# Fitting a minibinder to a charged patch on aspartate kinase

How does a small helical protein grip a surface where hydrophobic side chains lie among charged ones? It has to cover the greasy parts, and any charged or polar group it takes away from water needs a new partner. This site on an aspartate kinase from Actinomycetes poses that problem, mixing isoleucine, phenylalanine, valine and leucine with arginines and acidic residues.

The structures here, and every effect on binding, come from computer prediction and not from measurement.

Target sequence: MDALVQVSGDDEITEFTELRGWLSGDRALTGRTRVVRQPPGEGELGGALDTLVVTLGSGSAGIALVRALTTWLRTRRADVTITVTSPSGTVELNAQRVRDTAVLSLLEEILRDGDEEKPQDGDER

Starting binder, 85 residues: SEEMKKELIELLEQMINQVEYYINKYKNEDFQPYKDLLERILDNVKNKNQTEYQYELIKDYVMEIWDIFLKELKSFLEKLEKEEQ

Predicted complex (target, then binder):
Amino acid sequence: MDALVQVSGDDEITEFTELRGWLSGDRALTGRTRVVRQPPGEGELGGALDTLVVTLGSGSAGIALVRALTTWLRTRRADVTITVTSPSGTVELNAQRVRDTAVLSLLEEILRDGDEEKPQDGDER
Amino acid sequence: SEEMKKELIELLEQMINQVEYYINKYKNEDFQPYKDLLERILDNVKNKNQTEYQYELIKDYVMEIWDIFLKELKSFLEKLEKEEQ
């Protein structure tokens, strides 16, 4: 499963570059972050090159990404927005929204490994 | 440092000129996003004072963009050679 991460704000180049460095330097995410050219959207010419892909694989990489993004955002100005997209959905974040437990829960949900099977009450073999 | 800033500016200008050359020579709009992004990065570098660490991060990002561009350029030129045969 791959997560797409995009940054917007007054100084997108600086913020994107710093976020890329932050994620690439995170020990739990080592080797999982790359820049990609997105395919063009409907009505767009060419793909954008300002998207980070984070490979989540199995296990706890999604949790690590949530922690890295929330930690990073708490230091940024309020106009800095991160958009996180996975096969399960899209969440927009900023410094205020990462303090909201409901927003964090949604982010954790879309970054969970892509097993659509819902947990049952009690573990049955 | 001012040396790192100057070297990064010179690198970006050379890259932009190369991308522009290929856009104009082959009329390939698929290369325009590379020129646009490199120009935005150049503007950022020229108009902001950054730490040495931040310049290293920017250079690393620029080199990743360039690697992606070169792969697309190679693919495009190989496609052209086949069509000329």

The binder faces the target with its second and third helices and the loop between them. Each variant makes one replacement in the binder and is compared with the template, meaning the best design so far.

## Alanine in place of Tyr61

Tyr61, on the binder's third helix, rests against the target's Phe16, Arg20 and Val35. With alanine there, the design ranks worse. The prediction settles on no reliable binding position, so new contacts cannot be read. A methyl group probably leaves most of the ring's space unfilled.

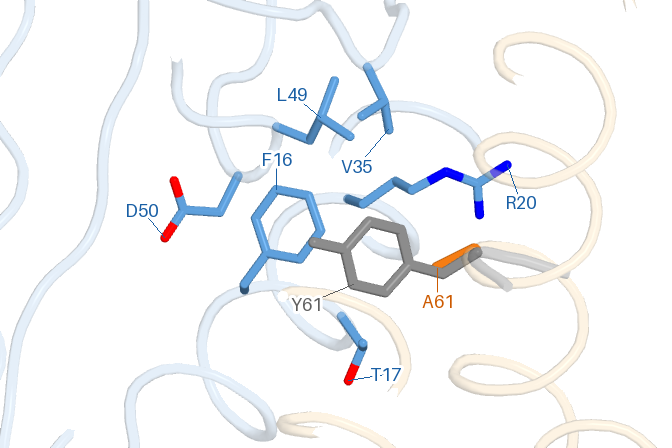
Alanine (orange) in place of Tyr61 (gray), with target residues in blue, including Phe16, Arg20 and Val35. In every panel, a dashed line is a polar contact in that particular model; the text counts only contacts that most of the models share.

## Asparagine in place of Asp60

Next door, the binder's Asp60 forms a salt bridge with the target's Arg20. Putting asparagine there gives a predicted loss. The new amide only grazes that arginine, and since the two side chains are close in size, the missing charge is the likely cause.

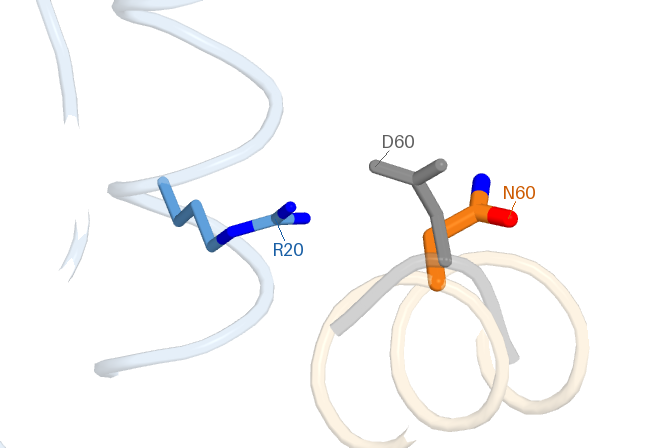
Asparagine in place of Asp60, beside the target's Arg20.

## Glutamate in place of Arg40

On the second helix, the binder's Arg40 pairs with the target's Glu12 and leans on its Ile13. Reversing the charge with glutamate leaves predicted affinity about the same, and the template stays. The salt bridge is gone and little contact with Ile13 remains, which suggests that these interactions add little overall.

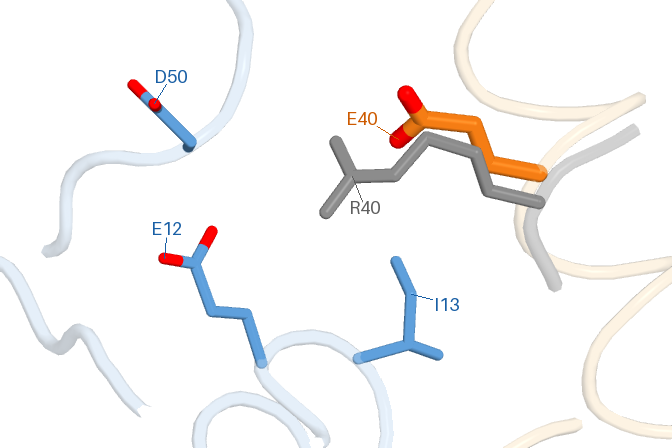
Glutamate in place of Arg40, with the target's Glu12, Ile13 and Asp50.

## Alanine in place of Glu64

Glu64, on the binder's third helix, lies against the target's Arg20 and Val35, making a salt bridge to the first and a hydrogen bond to the backbone of the second. The alanine variant is inferior by the score.

Alanine hardly reaches either partner, and the effects spread. The binder's Leu57 gains contact with target Thr17, but its Arg40 leaves target Ile13, its Asn44 loses a hydrogen bond to target Thr14, and its Tyr61 comes off target Arg20. The glutamate seems to help seat the whole interface.

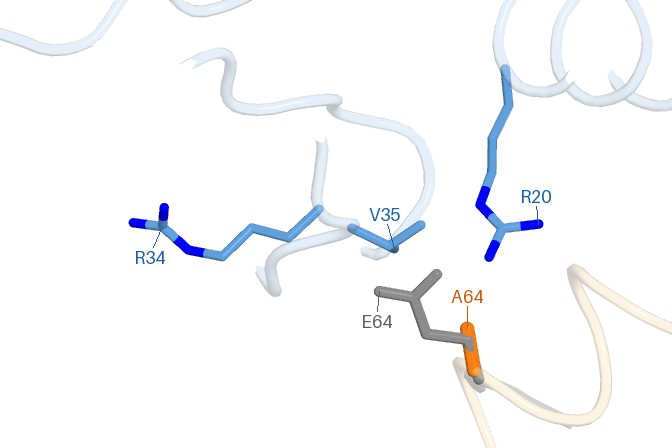
Alanine in place of Glu64, with the target's Arg20, Arg34 and Val35.

## Arginine in place of Glu64

The same glutamate, with its links to the target's Arg20 and Val35, now gives way to a long, positive arginine. Predicted affinity is far lower, and no dependable arrangement of the complex emerges. Alanine only removes an attraction, whereas arginine probably adds repulsion from Arg20 as well.

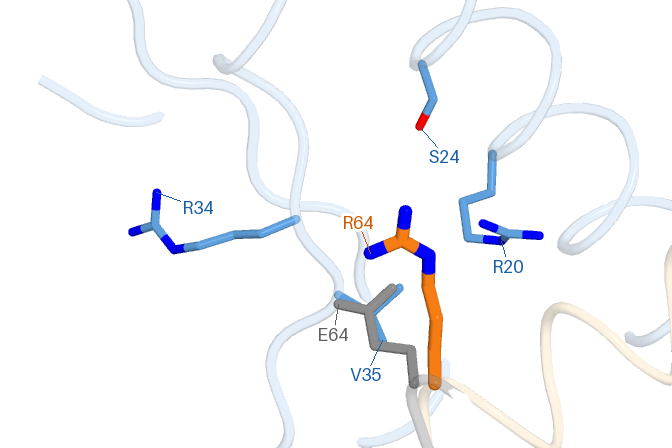
Arginine in place of Glu64, near the target's Arg20, Ser24, Arg34 and Val35.

## Asparagine in place of Tyr61

This variant puts a small polar amide where the binder's tyrosine meets the target's Phe16, Arg20 and Val35. The result is a large predicted loss, with no trustworthy model of the complex. Together with the alanine variant, it suggests that this position needs the ring's bulk. Asparagine may pay an extra price for bringing a polar group to a hydrophobic patch.

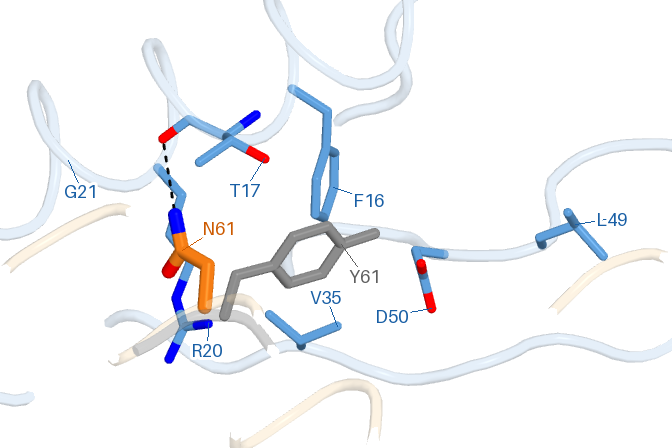
Asparagine in place of Tyr61, among target residues including Phe16, Arg20 and Val35.

## Lysine in place of Glu13

The binder's Glu13 sits on the first helix and has no lasting contact with the target. With lysine there, the design ranks better and becomes the template. Lysine finds no regular partner either, and the binder's Glu72 loses its packing against target Arg37. The contacts do not explain the gain, though the shift in overall charge could play a part.

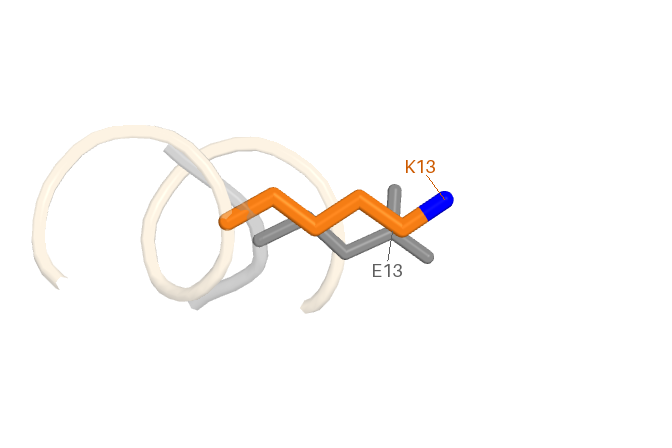
Lysine in place of the binder's Glu13, with no target residue near enough to show.

## Methionine in place of Ile41

Ile41, on the binder's second helix, nestles against the target's Ile13. The more flexible methionine ranks about level and is not kept. It covers the same isoleucine, while the binder's Asp30 picks up a salt bridge to target Arg37. Either hydrophobic side chain appears adequate here.

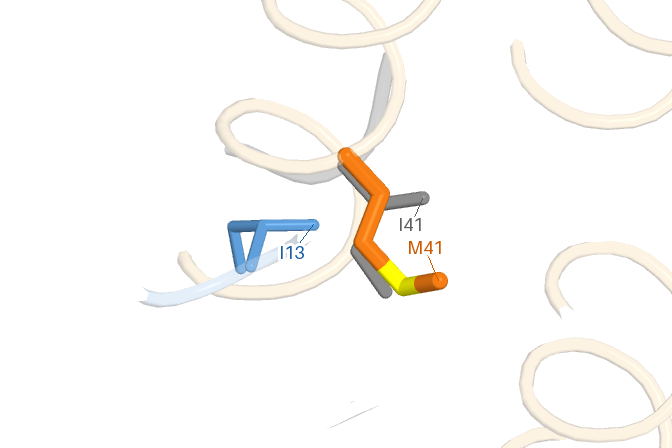
Methionine in place of Ile41, next to the target's Ile13.

## Histidine in place of Asn44

A turn further along, the binder's Asn44 hydrogen-bonds to the target's Asp11 and Thr14 and touches its Ile13. Histidine brings a predicted gain and joins Lys13 in the template. It keeps the Thr14 bond and the Ile13 contact but gives up the bond to Asp11. Its flat ring may cover the isoleucine better while still offering a polar nitrogen, so fit could matter more than the number of hydrogen bonds.

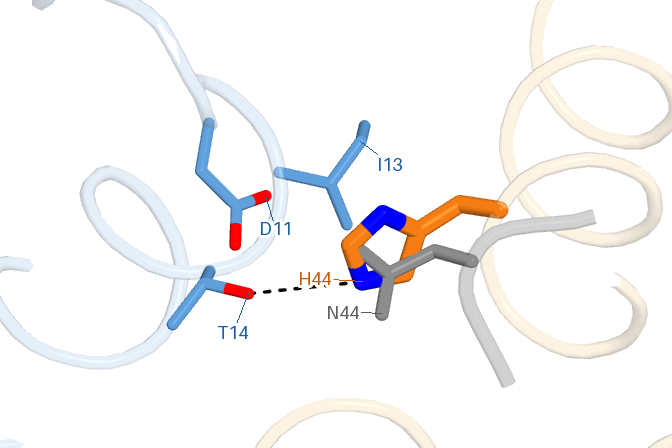
Histidine in place of Asn44, with the target's Asp11, Ile13 and Thr14.

## Lysine in place of Gln32

Gln32 is on the binder's second helix but does not consistently reach the target. Lysine makes essentially no difference to predicted affinity, so glutamine stays. The new side chain also lacks a target partner, although the binder's Ile68 gains contact with target Leu49. Extra positive charge apparently does not help everywhere.

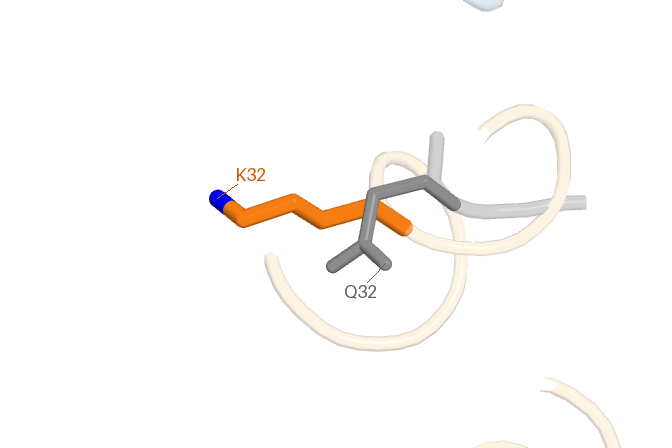
Lysine in place of Gln32, with no target residue close enough to draw.

## Leucine in place of Gln54

Early in the third helix, the binder's Gln54 hydrogen-bonds to the target's Glu18. The leucine variant ranks far worse. Leucine cannot make that bond and settles against target Thr17. Nearby, the binder's Lys48 loses its packing against target Asp11, its Gln50 loses a hydrogen bond to target Thr14, and its Leu57 parts from target Glu18. The glutamine probably holds this end of the interface in register.

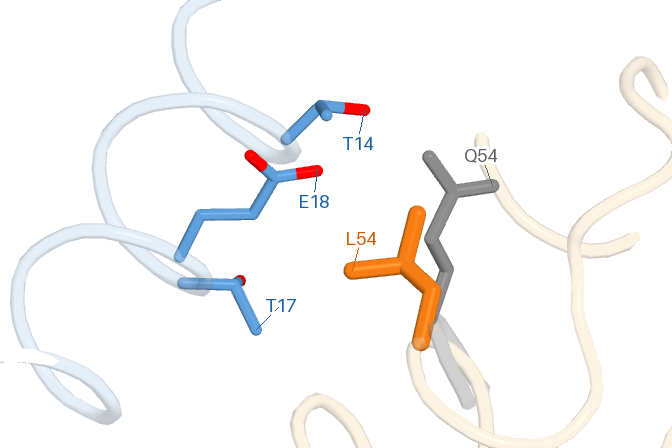
Leucine in place of Gln54, with the target's Thr14, Thr17 and Glu18.

## Tryptophan in place of Ile65

Ile65, on the binder's third helix, just brushes the target's Leu49. With tryptophan in its place, predicted affinity is much lower. The big ring does find contacts, lying against the target's Val35, Val36 and Arg37, so contacts alone do not explain the loss. Its bulk may strain the fit of the binder's helices against each other or the target.

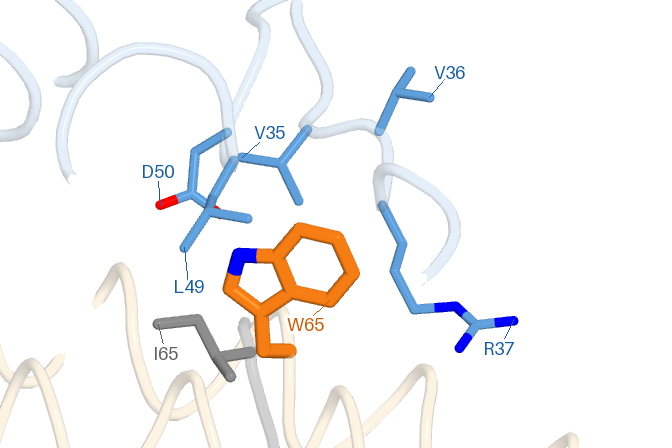
Tryptophan in place of Ile65, with target residues including Val35, Val36, Arg37 and Leu49.

## Histidine in place of Leu57

In the current template, Leu57 on the third helix covers the target's Thr17 and Glu18. Histidine here is far inferior by the score. It keeps Thr17 but trades Glu18 for the target's Gly21, while the binder's Tyr53 comes against Glu18. A rigid, polar ring likely matches this stretch of target helix less well than leucine's hydrocarbon branch.

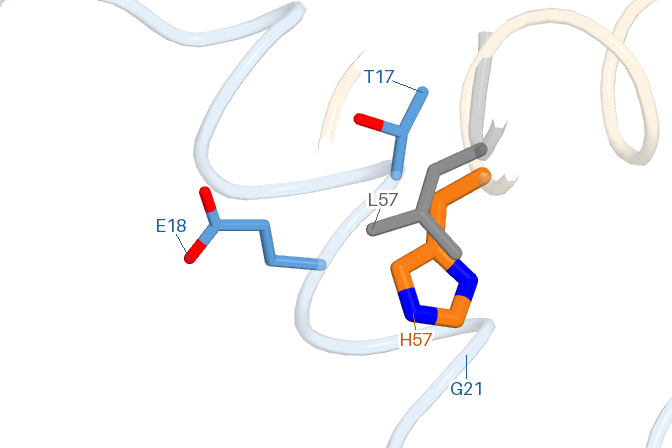
Histidine in place of Leu57, with the target's Thr17, Glu18 and Gly21.

## Glutamate in place of Asp30

Near the start of the second helix, the binder's Asp30 makes a backbone hydrogen bond to the target's Arg37. Lengthening it to glutamate leaves the ranking about where it was, and the template is unchanged. The backbone bond persists and a salt bridge to the same arginine appears. That pair may be too exposed to water to add much.

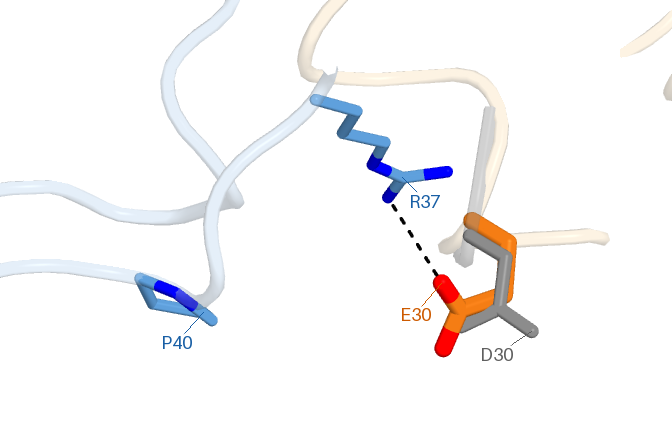
Glutamate in place of Asp30, near the target's Arg37 and Pro40.

## Lysine in place of Leu37

The binder's Leu37, on the second helix, makes a hydrophobic contact with the target's Leu49. Predicted affinity is higher with lysine, and this replacement is carried forward. Lysine still lies against Leu49 and adds a salt bridge to the target's Asp50, while the binder's Ile65 now packs against Leu49 too. Lysine seems to suit this target loop because its carbon chain can stand in for leucine while its charged tip reaches the neighbouring acid.

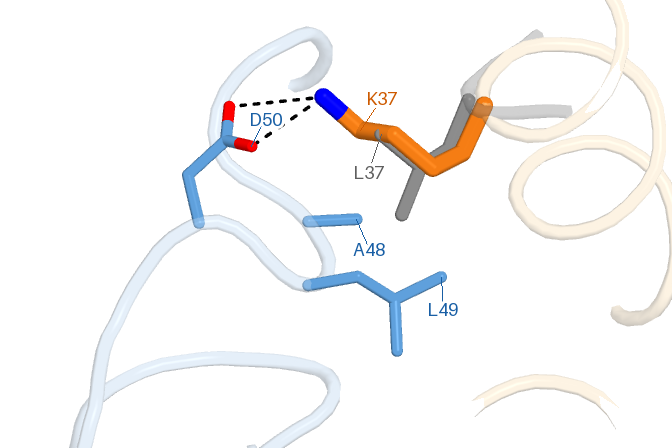
Lysine in place of the binder's Leu37, with the target's Ala48, Leu49 and Asp50.

## Glutamine in place of Asp30

Back at the binder's Asp30, whose backbone bonds to the target's Arg37, glutamine removes the negative charge. There is no clear predicted gain or loss, and aspartate stays. The hydrogen bond survives, as it does with glutamate, which suggests that the backbone matters more than the side chain here.

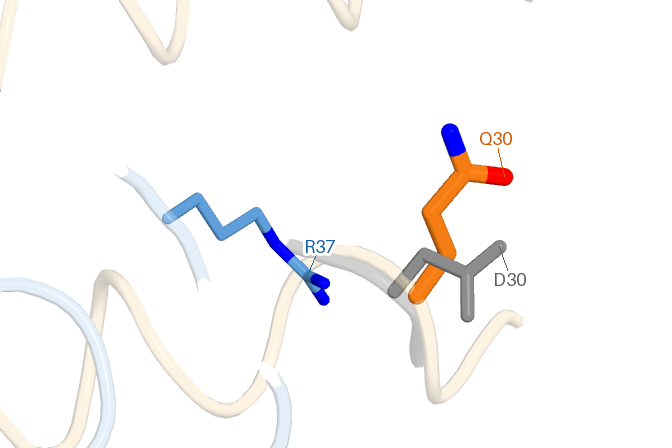
Glutamine in place of Asp30, beside the target's Arg37.

## Methionine in place of Gln50

From the loop between the second and third helices, the binder's Gln50 hydrogen-bonds to the target's Thr14. The methionine variant ranks worse. Methionine finds no stable hold on the target, and the binder's Leu57 loses contact with target Thr17. A salt bridge between binder Asp60 and target Arg20, absent from the current template, reappears but seems not to compensate. The loop probably needs its polar link.

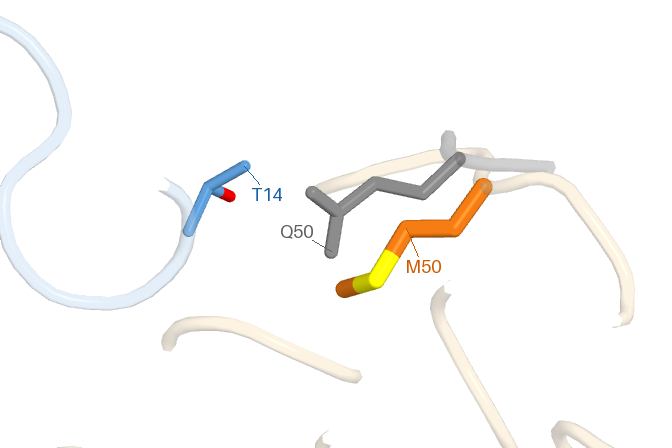
Methionine in place of Gln50, near the target's Thr14.

## Tryptophan in place of Pro33

Pro33, on the binder's second helix, only skims the target's Arg37, Ala48 and Leu49. Tryptophan roughly ties with the template and is not adopted.

The contacts shift considerably all the same. Tryptophan lies against target Arg37 and hydrogen-bonds to the target backbone there and at Gly47. The binder's Lys37 gains a bond to the backbone of target Ala48, and target Asp50 gains a salt bridge from binder Arg40 and a hydrogen bond from binder Tyr61. Meanwhile, target Leu49 loses its packing with the binder's Tyr34 and Lys37 and its backbone bond with Tyr61. The gains and losses plausibly cancel.

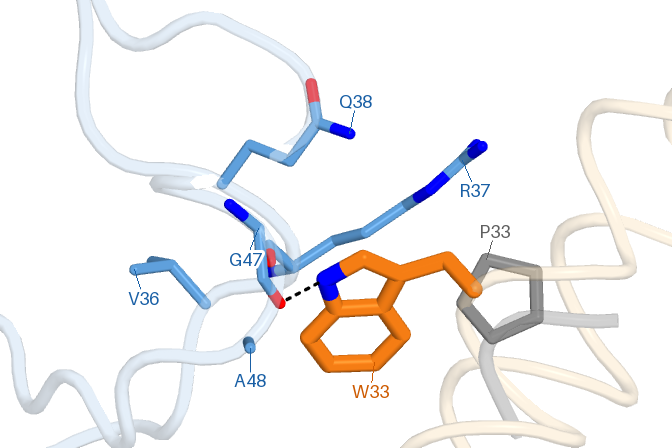
Tryptophan in place of Pro33, with target residues including Arg37, Gly47 and Ala48.

## The design with Lys13, His44 and Lys37

The best design carries lysine in place of Glu13, histidine in place of Asn44 and lysine in place of Leu37. It ranks far better than the starting binder, and its interface is predicted with confidence.

Final sequence: SEEMKKELIELLKQMINQVEYYINKYKNEDFQPYKDKLERILDHVKNKNQTEYQYELIKDYVMEIWDIFLKELKSFLEKLEKEEQ

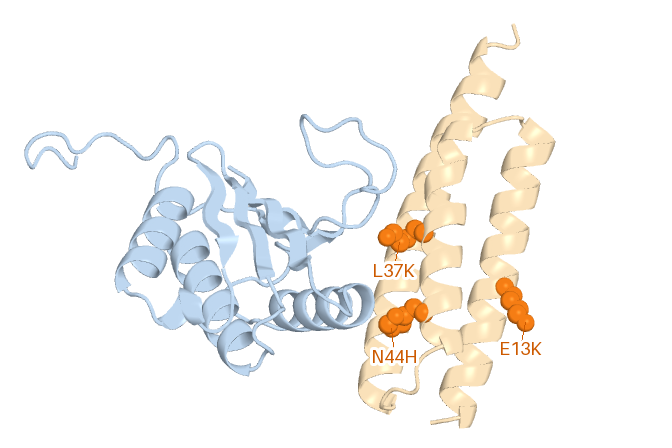
The whole final complex, with the target in pale blue, the binder in pale orange and the side chains that differ from the start as orange spheres.

## What this target wants from a binder

The predictions favor an interface anchored on the binder's third helix. It needs a large ring at Tyr61 to cover the target's Phe16, Arg20 and Val35, and an acid at Glu64 to engage that arginine and the valine's backbone. Leucine at binder position 57 suits the target's Thr17 and Glu18. At binder position 60, aspartate is preferred to asparagine, although its salt bridge comes and goes.

Around that core, the predictions favor side chains with polar ends. The binder's Gln50 and Gln54 supply hydrogen bonds to the target's Thr14 and Glu18. Its His44 and Lys37 each serve a hydrophobic target residue and a polar neighbour at once: Ile13 and Thr14 for the histidine, Leu49 and Asp50 for the lysine. Lysine at binder position 13 is also favored, for reasons the contacts do not reveal, and positions 30, 32, 33, 40 and 41 tolerate the replacements tried.

For predicted affinity, the binder changes to avoid are shrinking Tyr61, removing or reversing the negative charge facing target Arg20, making Gln50 or Gln54 hydrophobic, and placing histidine at position 57 or tryptophan at position 65.